# Side-chain requirements of a minibinder against a 4Fe-4S ferredoxin-type protein

The target was a 4Fe-4S ferredoxin-type domain-containing protein, modelled with the sequence: MANIIHYRNKCIGCGICYEMMPENWRMSKKDGKATLLKSVLKKDTSILPIHPAMIPEAQKVAKACPVKIIRVNEF

The starting design was a minibinder of 91 residues: SFKYEKYFKGLIERADKGLTKQQTRNLLTTIAYILGNEEAAKKAQKVLDETGDKKKALVEILKNVKTEEQAKKVAAQMKITIKVYEKINNS

Folding the sequences together gives this model.
């Protein structure tokens, strides 16, 4: 298992996470930032458990984020 | 006109037509991040805030592109970001 961790307050709205994984991300019409769908908010981070099969694609998204505010933590 | 204008001409028109002011701010910030140039972002944001002219603000920041490699990277990211915002604005 792994978690996607998203520091939304630091998001700049580039849209690449939504482009790469449209099932897990939405772009907010309100502030233009990415929202990690079905995540739990803990303090200032959004956390979503994902199946191990999704790890490679989630890691590609994390690498593509210009501000490096998406993390993939295995557990 | 500016040095690498050919890479951006259609993208500037798409952004001007299709993006909100806030989405344009986000695009300017994204471009500045790719360029490693926060001063460029502040100047272009100021143009946008003072004039409301999205096209003028985009031209202002894109004048800071110094190499063909930067132009290609910025244009590629602009295509993605504009496409994403066009999609959400139409849904």

The site comprised a target loop running from Ile12 to Gly15, the helical residues Ile16, Tyr18 and Glu19, a stretch of strand and loop from Met27 to Gly32, and the loop residues Pro66 and Val67. The starting binder met this surface with helices 2 and 5. Helix 2 covered Ile12, Cys14, Pro66 and Val67 of the target and was hydrogen-bonded to the backbone of Asp31. Helix 5 ran from target Cys14, past Tyr18 and Glu19, to Met27 and Lys29. All structures and effects on binding described here were computed, and none was measured.

## Nonpolar contacts of helices 2 and 5

The first mutant, Val84→Phe in binder helix 5, was predicted to bind far worse than the starting design. Valine had been seated against Gly15, Tyr18 and Met27 of the target, whereas the phenylalanine mutant could not be placed on the target with confidence. A small branched side chain can lie close against a glycine-containing surface, and the ring probably needed more room than this spot offered.

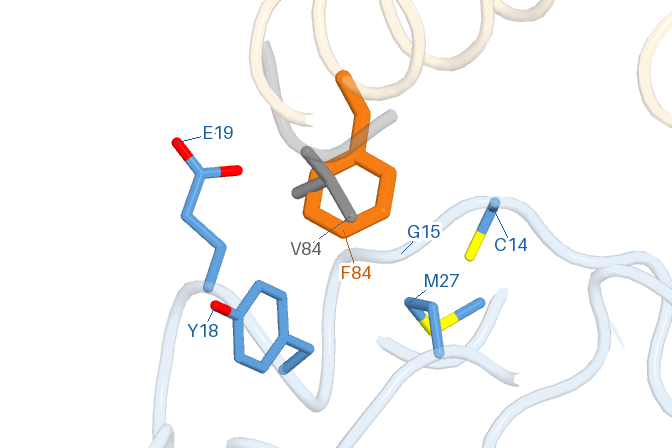
Binder Val84→Phe, with the old side chain in gray, the new one in orange, and target Cys14, Gly15, Tyr18, Glu19 and Met27 in blue. Only one of the repeated predictions is pictured each time, with dashes for its possible hydrogen bonds; the description keeps to bonds found in a majority of the models.

In helix 2, Tyr33→Gly was predicted to be severely damaging. The tyrosine had covered a nonpolar patch formed by target Ile12, Pro66 and Val67, and without it no reliable binding mode emerged. Glycine offers no side chain to such a patch and also tends to weaken helices, so either effect may have contributed.

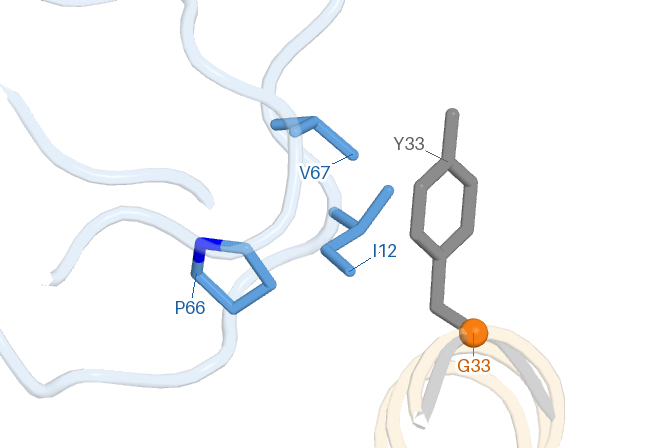
Tyr33→Gly, laid onto the earlier design's pose, with target Ile12, Pro66 and Val67.

Computed binding went down with Ile88→Met, near the end of helix 5. Methionine touched the same target residues as isoleucine, Met27 and Lys29, but binder Tyr85 lost its hydrogen bond to the backbone of target Gly32. The longer side chain may have displaced this end of the helix a little. The starting sequence remained the working design.

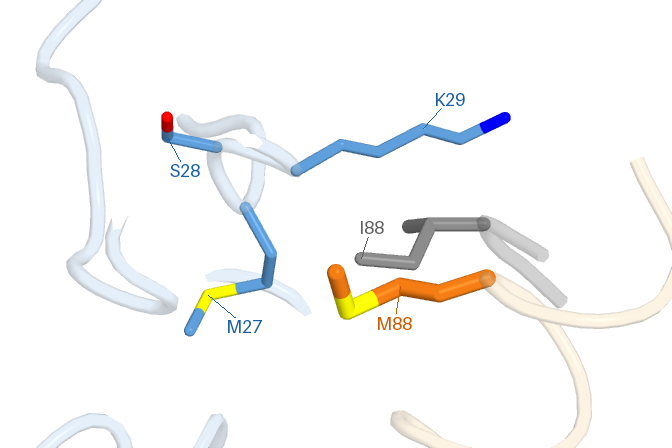
Ile88→Met beside target Met27, Ser28 and Lys29.

At the same position, Ile88→Val was predicted to improve binding, and this mutant became the working design. Valine preserved the contacts with target Met27 and Lys29 while being one carbon smaller. Since the partners were unchanged, they alone did not explain the gain, although the comparison with methionine suggested that a compact residue let the helix settle more comfortably.

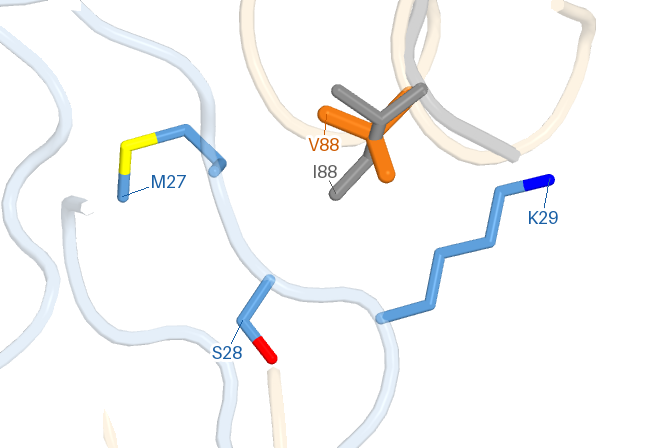
Ile88→Val beside target Met27, Ser28 and Lys29.

## The target's loops and the binder surface beyond them

Tyr85→Phe, in helix 5, was predicted to destabilize the complex greatly and was not retained. The tyrosine had rested against target Gly32 and formed hydrogen bonds to the backbone at Gly13 and Gly32. Phenylalanine, which lacks the hydroxyl, made only glancing contact with Gly13, Met27 and Gly32. In this mutant the polar attachment was apparently lost without close packing to compensate.

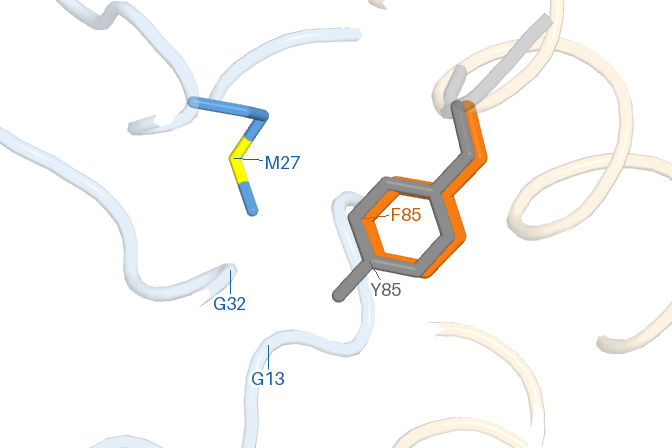
Tyr85→Phe with target Gly13, Met27 and Gly32.

The replacement Gly10→Asp in binder helix 1 was predicted to be tolerated, leaving binding about the same. Neither residue had a persistent contact with the target, consistent with a position outside the interface. The working design kept its glycine.

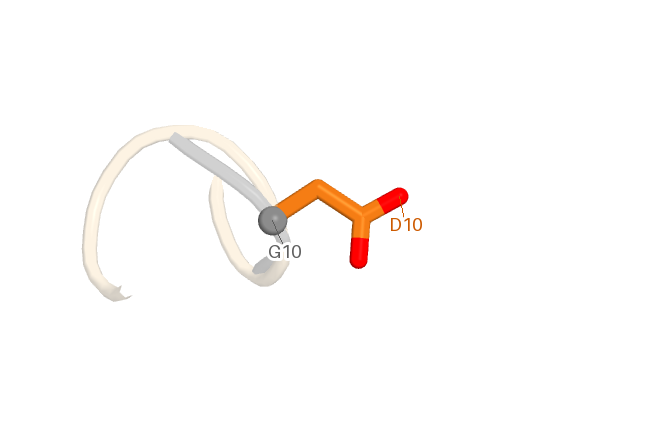
Gly10→Asp in the binder, with no target residue near enough to be drawn.

Computed binding was essentially unchanged by Thr29→Met in helix 2, which was not adopted. Both side chains lay against target Ile12. The methyl group of threonine seemed sufficient for this nonpolar contact, and the extra length of methionine brought no evident benefit.

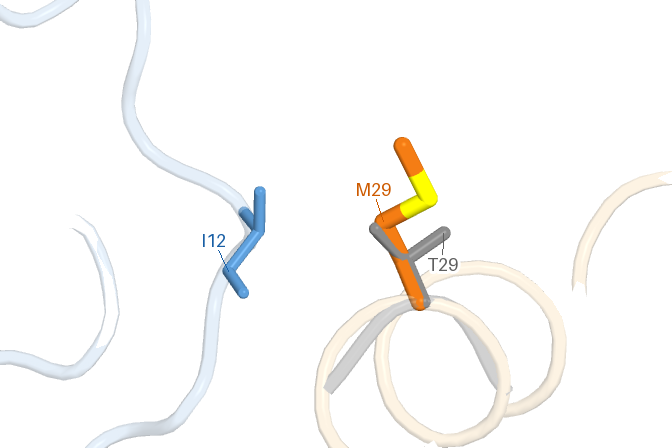
Thr29→Met next to target Ile12.

## Helix 5 opposite Tyr18 and Glu19

The Ile80→Trp mutant was predicted to bind far worse than the working design. Isoleucine had fitted against Ile16 and Glu19 on the target helix, but with tryptophan the arrangement of the complex became uncertain. As at position 84, a large aromatic group probably could not be accommodated where the two proteins approached closely.

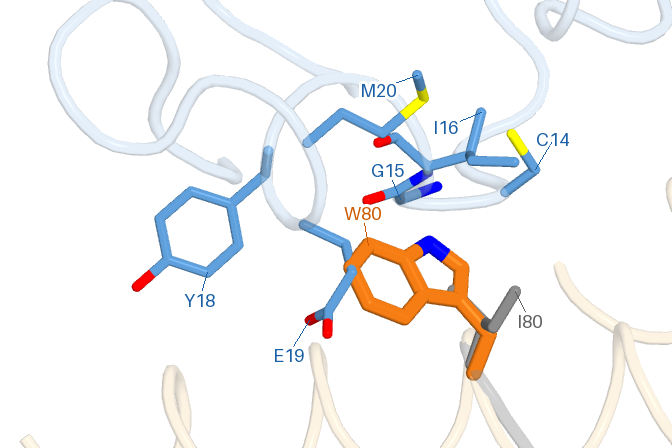
Ile80→Trp, superimposed on the earlier design's pose, with target residues including Ile16, Tyr18 and Glu19.

The next mutant combined Lys83→Ser, Val84→Leu and Ser91→Ala, and was predicted to impair binding severely. In the working design, Lys83 had formed a salt bridge with target Glu19, Val84 had contacted Gly15, Tyr18 and Met27, and the backbone of the terminal Ser91 had been hydrogen-bonded to target Lys29. No dependable complex was obtained for the mutant. Loss of the charge and crowding by leucine were both plausible causes, but the replacements could not be judged separately.

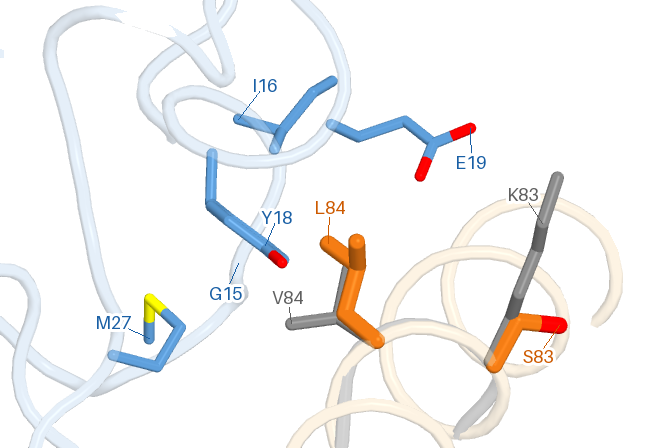
Val84→Leu and Lys83→Ser, laid onto the earlier design's pose, with target Gly15, Ile16, Tyr18, Glu19 and Met27.

With Lys87→Met, computed binding went down sharply. This binder lysine, which lay against target Tyr18 in the starting complex, formed a salt bridge with Glu19 in the working design. Methionine has a similar reach but no charge, and it leaned on Tyr18 instead. That nonpolar contact appeared to be a poor substitute for the ion pair.

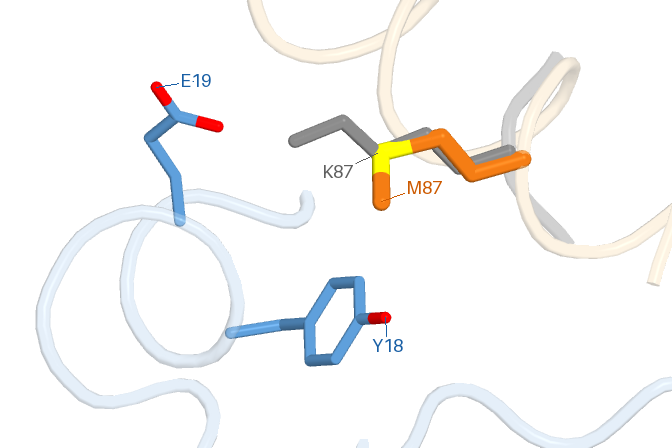
Lys87→Met with target Tyr18 and Glu19.

The charge reversal Lys83→Asp was predicted to be highly damaging. The salt bridge to target Glu19 disappeared, aspartate found no lasting partner, and the binder adopted a different pose. A short acidic side chain would be expected to repel the glutamate that lysine had attracted. The working design therefore still differed from the start only by Ile88→Val.

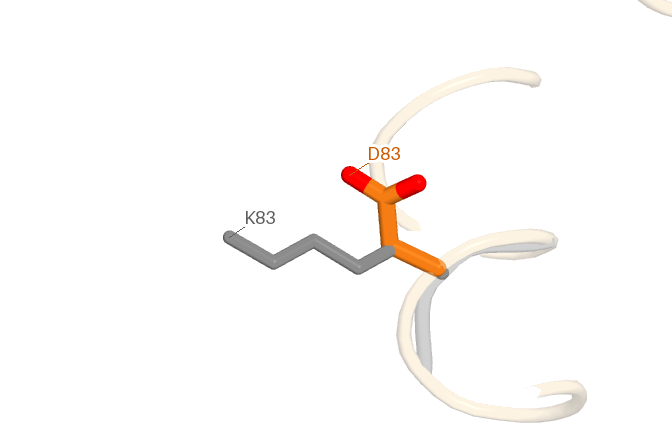
Lys83→Asp, with the earlier binder laid onto the new pose and no target residue close enough to be drawn.

## Polar edges of the interface and outlying positions

Gln22→Asp, in binder helix 2, was predicted to impair binding and was discarded. Glutamine had rested against target Asp31, whereas aspartate did not stay in contact with the target. Binder Asn26 also lost its hydrogen bond to the Asp31 backbone, and Tyr85 its packing against target Gly32. Placing one carboxylate near another may have loosened this whole edge of the interface.

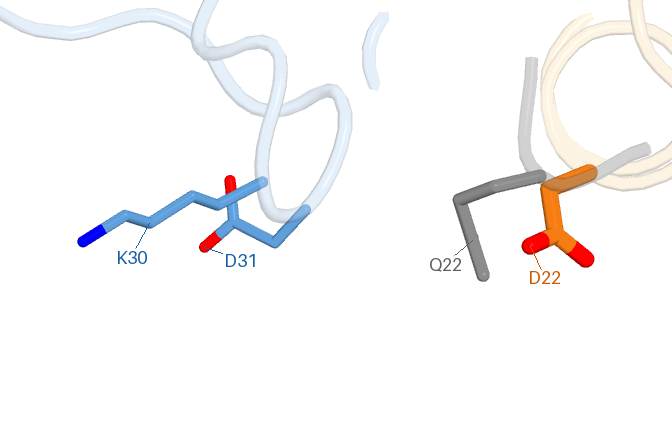
Gln22→Asp near target Lys30 and Asp31.

Lys43→Glu in helix 3 was predicted to be neutral, and the working design stayed as it was. Neither side chain engaged the target consistently. The contrast with position 83 suggested that the location of a charge mattered more than the net charge of the binder.

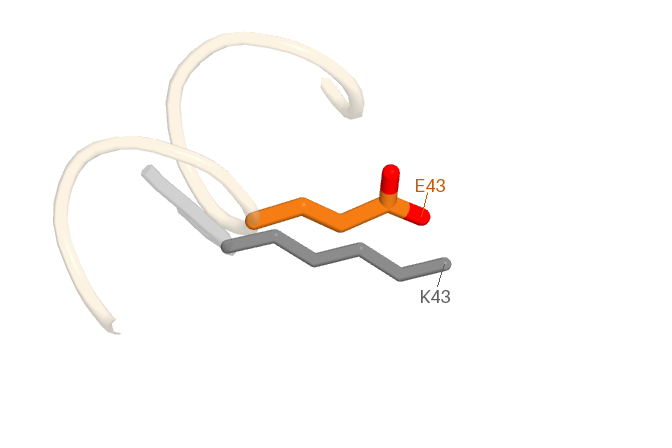
Lys43→Glu in the binder, with no target residue within drawing range.

Together, Gly10→Asp, Asp16→Ala and Lys83→Arg were predicted to be advantageous, and all three entered the working design. Binder positions 10 and 16, in helix 1, had no stable target contact before or after. Arg83 maintained the salt bridge with target Glu19, while binder Gln77 regained a hydrogen bond to the Cys14 backbone that had been present in the starting complex. The broad guanidinium group of arginine pairs well with a carboxylate, and alanine generally favors a helix. Gly10→Asp had been neutral alone, but the other replacements were not isolated, so the gain could be assigned only to the combination.

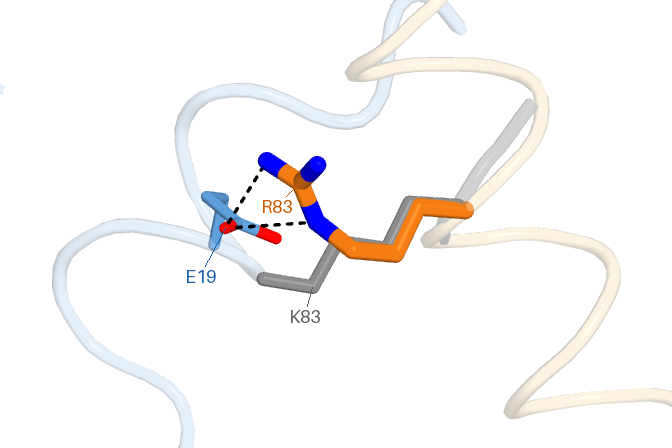
Lys83→Arg opposite target Glu19.

## The surface around Gly13, Met27 and Gly32

Tyr85→Phe was then introduced into this new background, where it was predicted to stabilize the complex and was carried forward. The hydrogen bonds to target Gly13 and Gly32 were again lost, but the ring now settled against Met27 and Gly32. In binder helix 2, Gln22 gained a hydrogen bond to the backbone of target Asp31, and Asn26 gained one to the backbone of Ile12 along with a contact to Gly32. Meanwhile, binder Val84 lost contact with Met27, and Ser91 lost its backbone hydrogen bond to Lys29.

The same replacement had thus produced opposite predictions in designs that differed only at positions 10, 16 and 83. Those changes may have allowed a slightly different seating, in which ring packing and new bonds from helix 2 outweighed the missing hydroxyl, though the contacts did not reveal how.

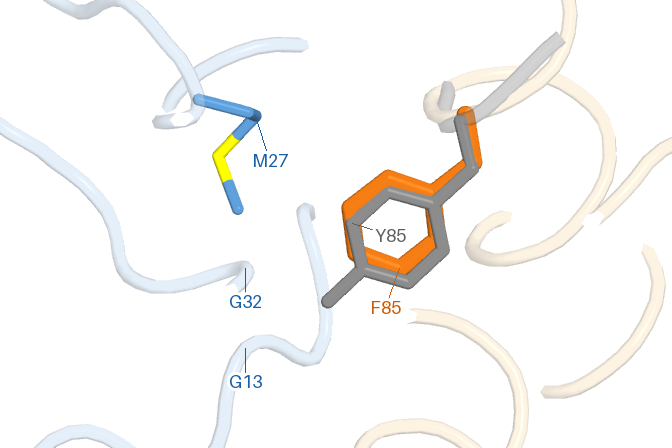
Tyr85→Phe shown with Gly13, Met27 and Gly32 of the target.

A mutant carrying Asn26→His, Phe85→Leu and Val88→Ile was predicted to bind far worse than the working design and was set aside. Asn26 had bridged the target backbone at Ile12 and Asp31 while touching Gly32, Phe85 had covered Met27 and Gly32, and Val88 had adjoined Met27 and Lys29. The mutant could not be positioned reliably. Histidine may have failed to reproduce the hydrogen bonds of the amide, leucine lacked the flat ring, and isoleucine had earlier been less favorable than valine, but their shares in the loss were unresolved.

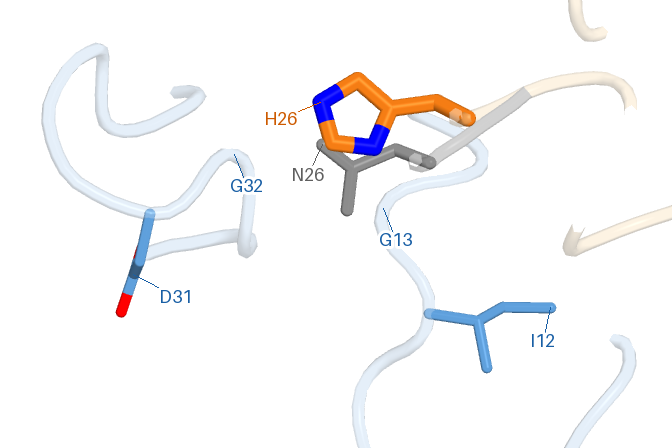
Asn26→His with target Ile12, Gly13, Asp31 and Gly32.

## The interface as a whole

The best design overall carried Gly10→Asp, Asp16→Ala, Lys83→Arg, Tyr85→Phe and Ile88→Val. It was predicted to bind far better than the starting design, and its interface was modelled with confidence. Its sequence was: SFKYEKYFKDLIERAAKGLTKQQTRNLLTTIAYILGNEEAAKKAQKVLDETGDKKKALVEILKNVKTEEQAKKVAAQMKITIRVFEKVNNS

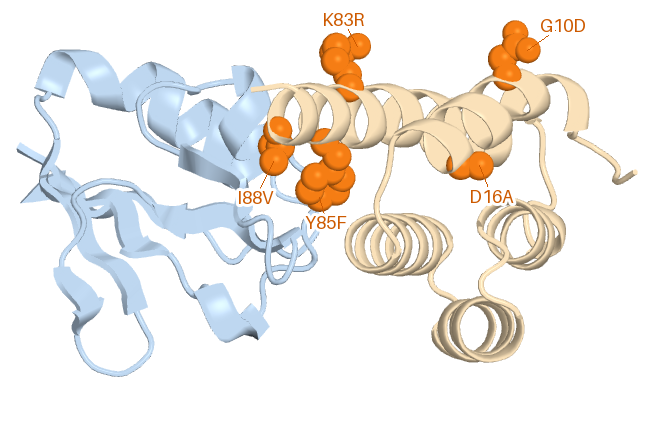
The whole final complex, with the target in pale blue, the binder in pale orange and the side chains that differ from the start as orange spheres.

Against this target, the predictions favored nonpolar side chains of closely matched size. On the binder these were Tyr33 over target Ile12, Pro66 and Val67, Ile80 against Ile16, Val84 against Gly15 and Tyr18, and Val88 beside Met27 and Lys29. Position 85 was best served by an aromatic ring, with tyrosine preferred before the changes at positions 10, 16 and 83 and phenylalanine after them.

Polar attachment in the best model relied largely on the target backbone, which binder Gln22 reached at Asp31, Asn26 at Ile12 and Asp31, and Gln77 and Thr81, neither of them varied, at Cys14. The predictions also favored positive charge facing target Glu19, supplied by lysine or arginine at position 83. Lysine was preferred to methionine at position 87, although it was not among the final contacts. Positions 10, 29 and 43 tolerated the replacements tried.

The predictions disfavored bulky rings at positions 80 and 84, glycine at 33, methionine at 88, and acidic residues at 22 or 83, opposite the target's own carboxylates. Overall, they favored a binder with compact hydrophobic residues along helix 5, aromatic cover at positions 33 and 85, neutral polar groups directed at the target backbone, and a basic partner for Glu19.